The surface we are concerned with is a patch of loops, edged by helix and strand, on dihydroneopterin aldolase from Sphingomonadales. It mixes exposed nonpolar side chains with charged ones, including two neighboring arginines, and the binder covering it was an antibody Fv. Every structure and every shift in binding described here was predicted by computation, and none was measured.

Here is the target: MVPDRLKVRQSRILLDSLDVMTDIGFHEFEVGNPQRLLVTVEIWLEDVAPPADDDHGSAWNYDFLRSEVVRIAQERRYNLQETLVHAIFDRVAASRGVKALRVRSVKPDIYPDAAGVGVEIASYSGRSPE

And here is the starting antibody: VH: DVQLQESGPSLVKPSQTLSLTCSVTGDSSTGGYWSWIRKFPGNRLEYMGYVFYNGDAAYNPSLKSRISITRDTSKNQYYLDLNSVTTEDTATYYCANGGMYYWGQGTLVTVSA VL: DIVLTQSPATLSVTPGNSVSLSCRASQSVEDHLHWYQQKSHESPRLLIKAKGTRASGIPSRFSGSGSGTDFTLSINSVETEDFGMYFCQQLLRRLKTFGGGTKLEIK

A model of the two together, with the target as the first chain:
């Protein structure tokens, strides 16, 4: 019997810093010159219970998540990271079982003196959705 | 600045493969798309396709079974192969960078028996 | 995929008059549209970049407007060197497409 202080209260899916070459930015040097973009998606699940069985049909489709992020990032060019991040957010938000969602993108190579510059949006306030 | 120049034969016989080279000089990005475009005698432009810096390519659906666009990054060269040509492939062929800010001079290719 | 329709196909104008050329997209391209000029025996020359911004070295008599699906290239006080072909081109998708062109000719 798990003590109440150790009961699982959150369950999330993490796609962490997916490296995607994206045609993004409105400066002449950026148009038609895709750059690395690091995309993170965090999905908090409504259902925090463990899977009923050890079967792939019971689990969230991580391959689908990765494929949709890549498709959205690469099907067109974007002027702003905000536009891309909101497009990913809206696509994932349409999925079932999503309690909360955070999407981030970072240009890691744009400034030699910074680790990156990026945009992040979340469906919740603060550090975590509770 | 980036300079692009097309080279290859000016005359190709029907059913043969048209092969062109785009040579790029100047300070260019290695992360871009490189495109082939052609202009028909009636002044219509057709985007043929591109090759991405990692070797991935995509083609105009009207050409998909006949076209190949490839690259040699060590030479900074991009190649167009168009198979099974007909007289309707007679056109001026251009290469361009991904933003299409810089175009080559163009090379006229005539397909004739 | 994204079809660009230019109208009119031919536009006859007396030098000194102003003209407008239309480009309509089958679906929104937002502001990702270029305009090119091509004179006989020359490569296309970029006139108007995305957001309707003139490319470097383009005279102020050329201007671009519109967004989404409807775009206009305006030439105020047409000069004799302006006659030739004009093309719109979308850069939203990796596979680019061109409009069919408008021929600007002397009346």
């Amino acid at each position: 019997m798990v003590p109440d202080r150790l009961k699982v209260r959150q369950s999330r899916i993490l796609l962490d810093s997916l490296d995607v070459m994206t045609d993004i930015g409105f400066h002449e040097f950026e148009v038609g010159n895709p750059q690395r973009l690091l995309v993170t998606v965090e999905i908090w699940l409504e259902d925090v219970a463990p899977p009923a069985d050890d079967d792939h049909g019971s689990a969230w489709n991580y391959d689908f998540l990765r494929s949709e992020v890549v498709r959205i990032a690469q099907e067109r060019r974007y002027n702003l990271q905000e536009t891309l991040v909101h497009a990913i957010f809206d696509r994932v938000a349409a999925s079932r079982g999503v309690k909360a969602l955070r999407v981030r993108s970072v240009k890691p190579d744009i400034y030699p003196d910074a680790a990156g510059v990026g945009v992040e949006i979340a469906s919740y306030s603060g550090r975590s959705p509770e | 600045d980036v300079q692009l120049q097309e080279s290859g034969p000016s005359l190709v016989k029907p059913s043969q493969t048209l092969s062109l080279t785009c040579s790029v000089t100047g300070d260019s990005s290695t992360g871009g798309y490189w495109s082939w475009i052609r202009k028909f005698p009636g002044n219509r432009l057709e985007y043929m396709g591109y090759v991405f810096y990692n070797g991935d390519a995509a083609y105009n659906p009207s050409l998909k079974s006949r076209i190949s666009i490839t690259r040699d990054t060590s030479k900074n060269q991009y190649y167009l192969d168009l198979n099974s040509v007909t007289t309707e492939d007679t056109a001026t062929y251009y290469c361009a960078n991904g933003g299409m800010y810089y175009w080559g001079q163009g090379t006229l290719v005539t397909v004739s028996a | 995929d994204i079809v660009l329709t230019q109208s009119p196909a031919t536009l006859s104008v007396t030098p000194g008059n102003s003209v407008s050329l239309s480009c309509r997209a089958s679906q929104s391209v937002e502001d990702h549209l270029h305009w090119y000029q091509q004179k006989s025996h020359e490569s296309p020359r970029l006139l108007i970049k995305a957001k309707g911004t003139r490319a470097s070295g383009i005279p102020s008599r050329f201007s671009g407007s519109g967004s989404g699906t409807d775009f206009t290239l305006s030439i105020n006080s047409v000069e004799t060197e302006d006659f030739g072909m004009y093309f719109c081109q979308q850069l939203l998708r990796r596979l680019k497409t061109f409009g069919g062109g408008t021929k600007l000719e002397i009346k």

Numbering runs sequentially along each chain, and antibody residues are labeled heavy or light. Each variant was built on the best design so far, the incumbent, and compared with it.

We begin with heavy S29G+Y33L+G98L+Y101N. Heavy Tyr33 lay against target Gly32 and Pro34, sharing a backbone hydrogen bond with the glycine, and heavy Tyr101 rested on target Glu28 and Val31. Heavy Ser29 and Gly98 only grazed the surface. Predicted affinity decreased sharply, and no reliable complex emerged. Losing two contacting rings may have been responsible, but the four mutations cannot be separated.

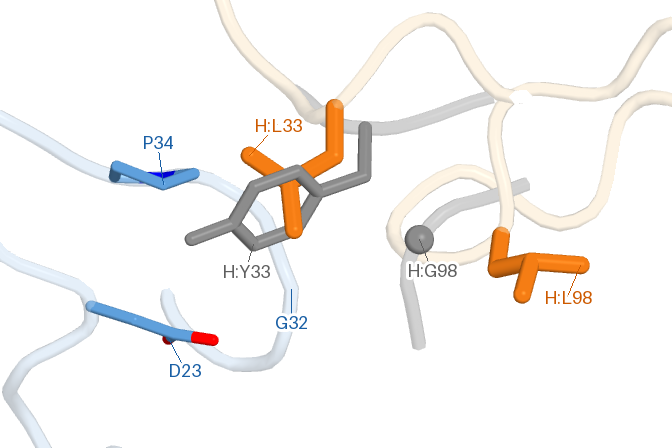
Heavy Y33L+G98L near target Asp23, Gly32 and Pro34, with old side chains gray, new ones orange and target residues blue. Dashes in these pictures mark polar contacts in a single prediction; only those that persist from model to model count as bonds in the text.

Next came light L92H alone. The leucine leaned on target Arg76, and its backbone hydrogen-bonded to that of target Arg77. The result was a large decrease in predicted affinity, with no dependable binding geometry. In this background, histidine apparently could not stand in for leucine.

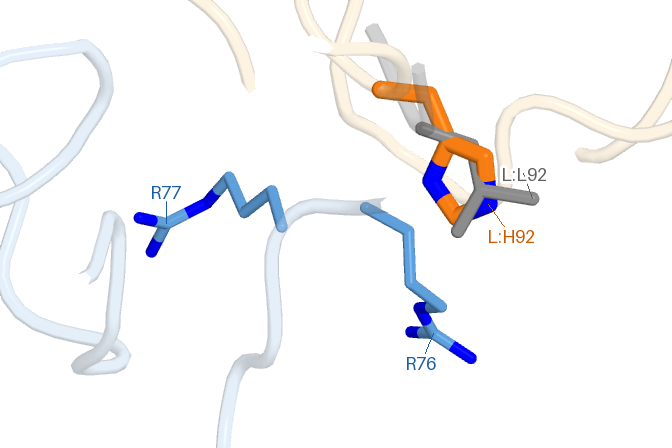
Light L92H beside target Arg76 and Arg77.

Heavy G32Y with light H32Q+L92F changed that leucine again. Light His32 had packed against target Arg77 and hydrogen-bonded to it, while heavy Gly32 skimmed target Gly32 through Pro34. Again predicted affinity fell steeply, and without a trustworthy structure no single mutation could be blamed.

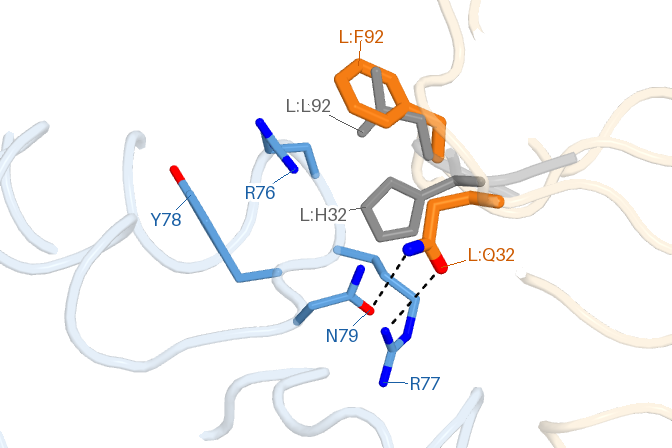
Light H32Q+L92F with target Arg76, Arg77 and Asn79.

Now consider heavy Y33M with light T53S+L92H+R94L. Heavy Tyr33 and light Leu92 made the contacts we have seen. Light Arg94 lay against target Gln74 and bonded to its backbone, and light Thr53 had no lasting partner. Predicted affinity increased, and this variant became the incumbent.

Light Leu94 now covered target Gln74 and Arg76, while target Glu28 gained a hydrogen bond from light Ser53 and a salt bridge from light Lys49. Heavy Met33 stayed on target Pro34, and light His92 kept the backbone bond. Heavy Phe52 reached target Gln74 and heavy Gly99 bonded to target Gly32, although heavy Tyr101 lost its packing and light Asp31 its bond to target Asn79. Notice that light L92H, so costly alone, was carried forward, perhaps because its companions resettled the interface.

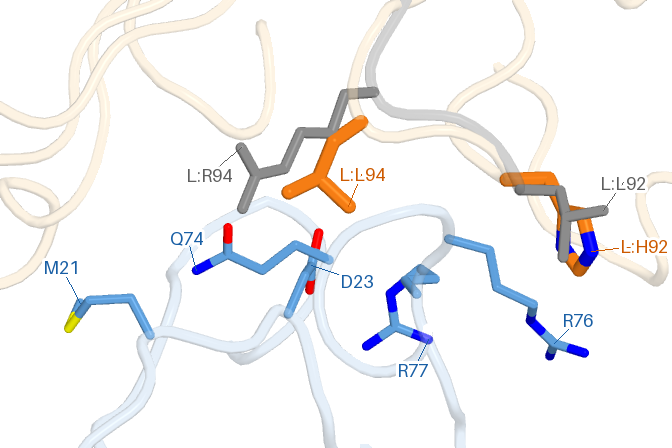
Light L92H+R94L with target Gln74, Arg76 and Arg77.

On that design, light H32D replaced the histidine that hydrogen-bonded to target Arg77. There was an increase in predicted affinity, and the mutation was kept. The aspartate preserved the packing against the arginine and formed a salt bridge with it. A full negative charge probably suited the positive guanidinium group better than a mostly neutral ring did.

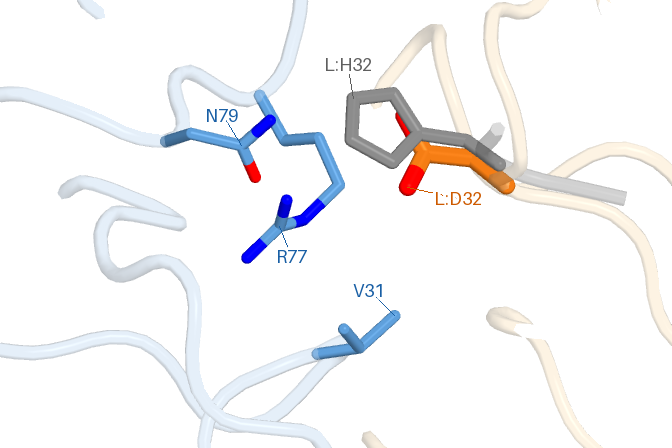
Light H32D among target Val31, Arg77 and Asn79.

Then came heavy G32S with light K51T+L94F. Light Lys51 touched target Phe26 and His27 and bonded to target Asn79, despite the nearby positive charge of target Arg77. Light Leu94 covered target Gln74 and Arg76, and heavy Gly32 brushed target Met21 and Pro34. Predicted affinity decreased greatly. The serine bonded to the backbone of target Pro34, but the threonine lost contact, the phenylalanine hardly engaged, and light Ser53 released target Glu28. Those losses likely outweighed the gains.

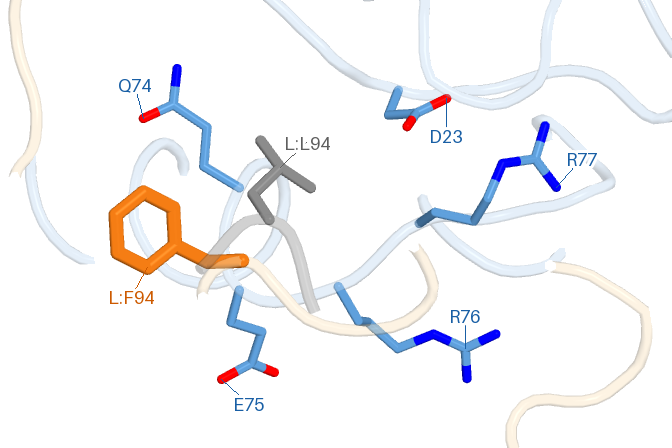
Light L94F near target Asp23 and Gln74 through Arg77.

Heavy G98L+Y101L with light D32Y+R93G altered three marginal contacts and the aspartate paired with target Arg77. Predicted affinity went down. Light Tyr32 hydrogen-bonded to target Arg77 and Asn79, and neither leucine found a steady partner. The missing charge pair may explain the decrease, even though light Lys96 gained a salt bridge to target Asp23.

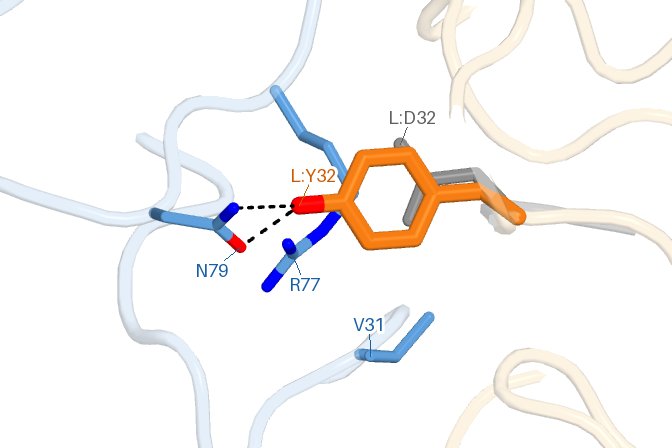
Light D32Y with target Val31, Arg77 and Asn79.

Light D32S+L91Y+H92W replaced the same aspartate, a leucine just touching target Arg77, and a histidine by now resting on target Arg76. This brought a steep drop in predicted affinity. The tryptophan kept the histidine's contacts and the tyrosine packed against target Val31 and Arg77, but the serine scarcely reached that arginine, and light Glu30 separated from target Arg76. Added packing seemingly could not repay the loss of both salt bridges.

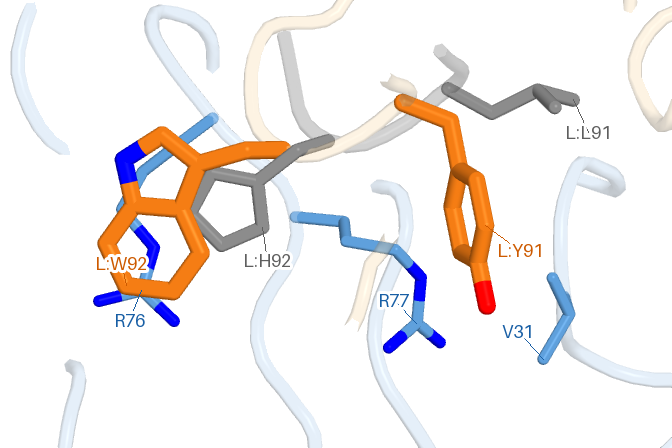
Light L91Y+H92W with target Val31, Arg76 and Arg77.

In heavy N54S with light L91R+R93G, all the old contacts were glancing: heavy Asn54 with target Met21, light Leu91 with target Arg77, and light Arg93 with target Glu75 and Arg76. Predicted affinity decreased sharply, and the antibody could not be placed reliably. Repulsion between the new arginine and target Arg77 is one possibility.

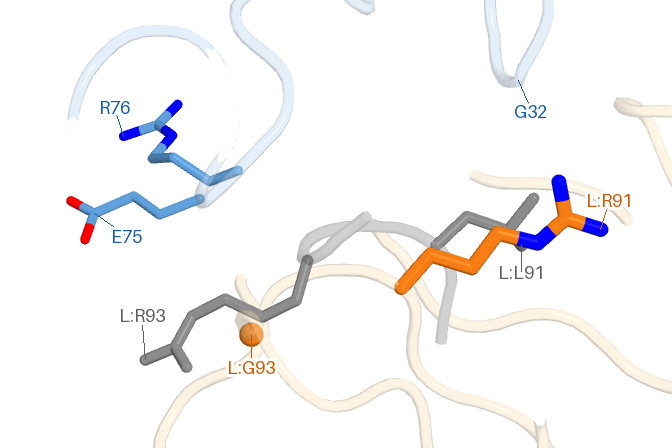
Light L91R+R93G, overlaid on the earlier design's pose, with target Gly32, Glu75 and Arg76.

Heavy Y50L+N54S+G98W with light L91N also changed residues in faint contact, with target Gln74, Met21, Gly32 and Arg77 respectively. The loss of predicted affinity was large, and no convincing complex formed. Such thin contacts do not explain it.

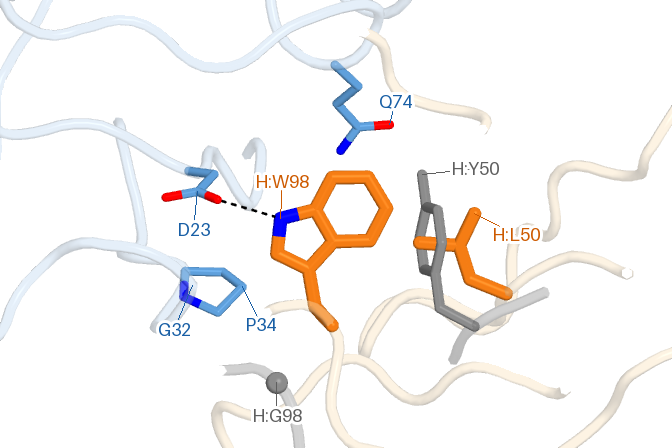
Heavy Y50L+G98W near target Gly32, Pro34 and Gln74.

Light S53Y exchanged the serine that hydrogen-bonded to target Glu28. Predicted affinity decreased. The tyrosine made no stable contact, and a new bond from heavy Tyr101 to the backbone of target Val31 did not compensate. Tyrosine has a hydroxyl too, but presumably held it too far out to meet the glutamate.

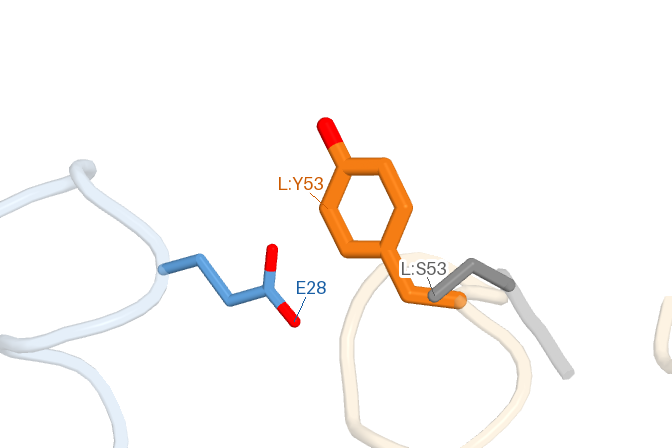
Light S53Y and target Glu28.

Heavy N54W put a large ring where asparagine had grazed target Met21. Here predicted affinity declined. The tryptophan did pack against the methionine, but heavy Phe52 stopped doing so, which suggests that it merely displaced a useful neighbor.

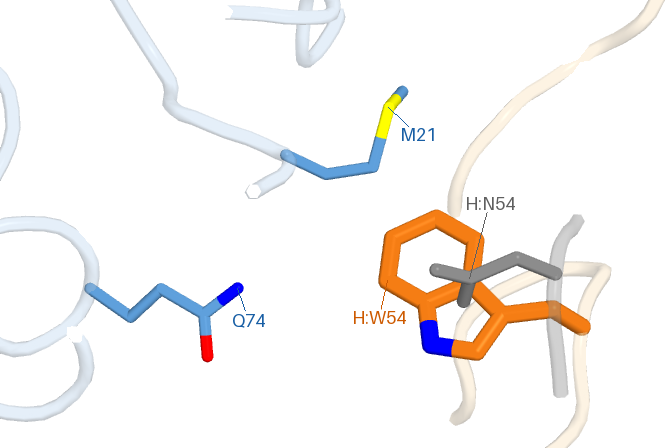
Heavy N54W with target Met21 and Gln74.

Heavy G32A+G98Q with light A50V+L94G changed two loosely contacting glycines, an alanine on target Val31, and the leucine on target Gln74 and Arg76. Predicted affinity fell a long way. Heavy Gln98 bonded to target Asn33, while heavy Ala32 and light Val50 kept their predecessors' contacts. Light Gly94 gained a backbone bond to target Glu75 but gave up the leucine's packing. That plausibly contributed, as did heavy Phe52 leaving target Gln74 and light Lys51 losing its bond to target Asn79.

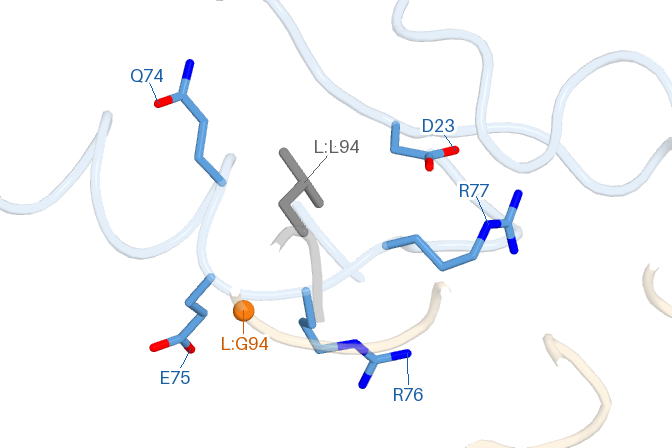
Light L94G with target Asp23 and Gln74 through Arg77.

Heavy M33Q with light H92Y+R93S replaced the methionine on target Pro34, the histidine on target Arg76, and a peripheral arginine. Predicted affinity was essentially unchanged, so the incumbent stayed. The contacts survived, and light Tyr92 added a hydrogen bond to target Arg76. These positions seemed to allow some latitude, at least in combination.

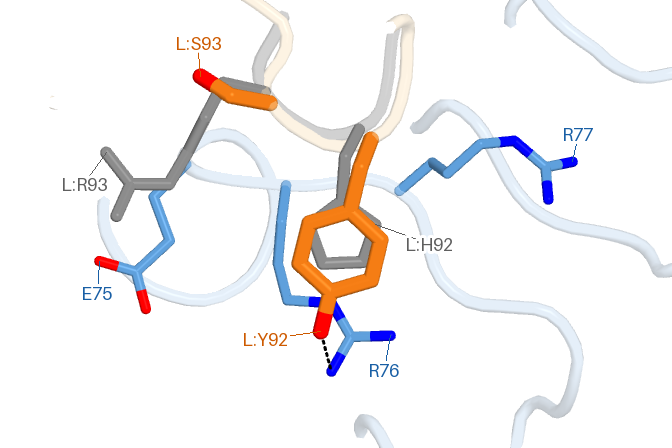
Light H92Y+R93S beside target Glu75, Arg76 and Arg77.

Light S53L returned to the serine bonded to target Glu28. A decrease in predicted affinity followed. Leucine lay against the glutamate but could not hydrogen-bond to it, and light Lys51 switched its bond from target Asn79 to the backbone of target Phe26. Together with the tyrosine result, this pointed to a need for a short hydrogen-bond donor.

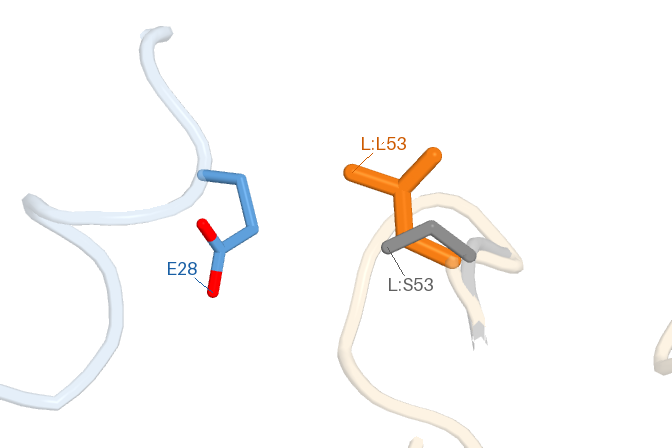
Light S53L and target Glu28.

Heavy G32M+Y101D with light L91V involved three tenuous contacts: the glycine with target Met21 and Pro34, the tyrosine with target Glu28, and the leucine with target Arg77. Predicted affinity increased, giving a new incumbent. Heavy Met32 packed against both target Met21 and Pro34, whereas heavy Asp101 had no regular partner and light Val91 only skimmed target Val31 and Arg77. A flexible nonpolar chain filling that gap is an attractive explanation, though it was never tested alone.

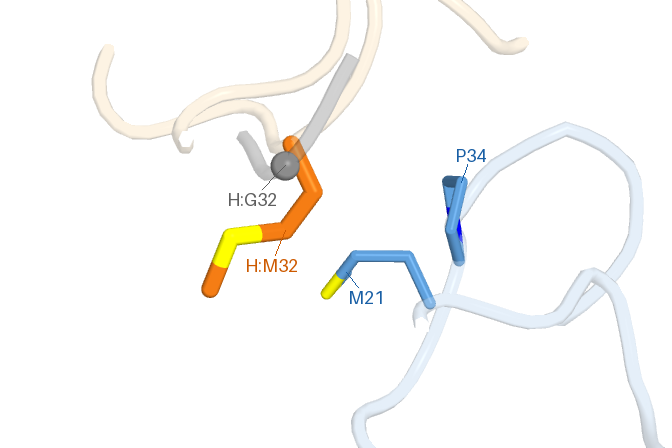
Heavy G32M with target Met21 and Pro34.

Heavy G99D with light D32Y+K51E changed a glycine grazing target Val31 through Asn33, the aspartate paired with target Arg77, and the lysine touching target Phe26 and Asn79. Predicted affinity decreased severely, leaving no credible structure. An acid near target Arg77 might sound appealing, but these mutations removed an established salt bridge and may have brought negative charge too close to target Glu28.

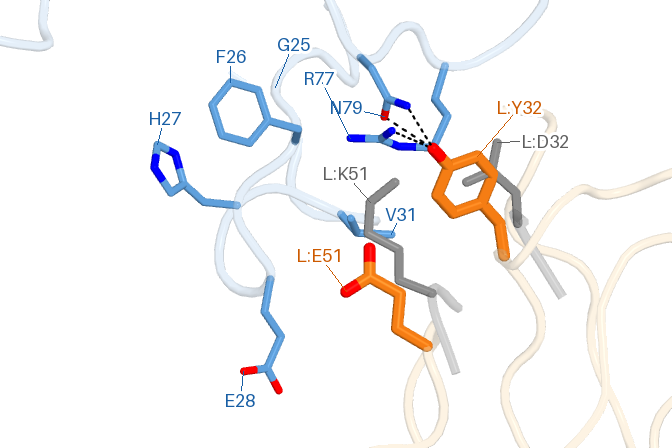
Light D32Y+K51E with target Phe26, Glu28, Arg77 and Asn79.

So the best design carried heavy G32M+Y33M+Y101D and light H32D+T53S+L91V+L92H+R94L. Its interface was confidently modeled, and its predicted affinity was far above that of the start.

Here is its sequence: VH: DVQLQESGPSLVKPSQTLSLTCSVTGDSSTGMMWSWIRKFPGNRLEYMGYVFYNGDAAYNPSLKSRISITRDTSKNQYYLDLNSVTTEDTATYYCANGGMDYWGQGTLVTVSA VL: DIVLTQSPATLSVTPGNSVSLSCRASQSVEDDLHWYQQKSHESPRLLIKAKGSRASGIPSRFSGSGSGTDFTLSINSVETEDFGMYFCQQVHRLLKTFGGGTKLEIK

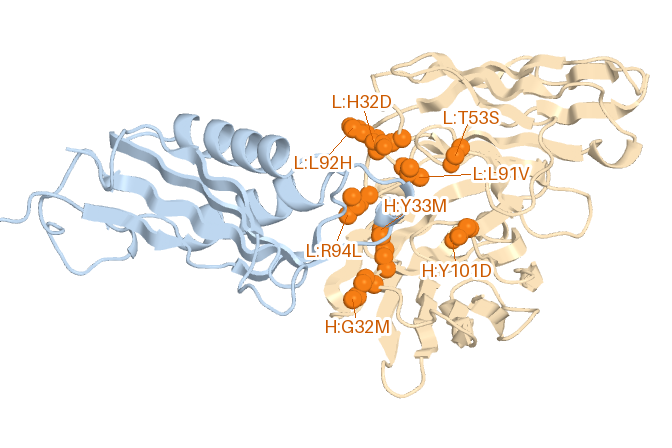
The whole final complex, with the target pale blue, the binder pale orange and side chains that differ from the start as orange spheres.

What, then, did this target want? On its charged residues, the predictions favored matching partners: acids at light 30 and 32 for target Arg76 and Arg77, and light Lys49 with a small hydroxyl at light 53 for target Glu28. Single mutations supported the choices at light 32 and 53 most directly. With less certainty, they favored light Lys51 against target Phe26 and Asn79, a backbone bond from light 92 to target Arg77, and leucine at light 94 across target Gln74 and Arg76. Over target Met21 and Pro34, they favored nonpolar packing, supplied by heavy Met32, Met33, Phe52 and Tyr53.

The predictions argued against giving up the salt bridges, enlarging light 53, or crowding heavy Phe52 with a bulky neighbor. Replacing heavy Gly98, putting aromatic or polar residues at light 91, and putting phenylalanine or glycine at light 94 also accompanied lower predicted affinity, though always alongside other mutations.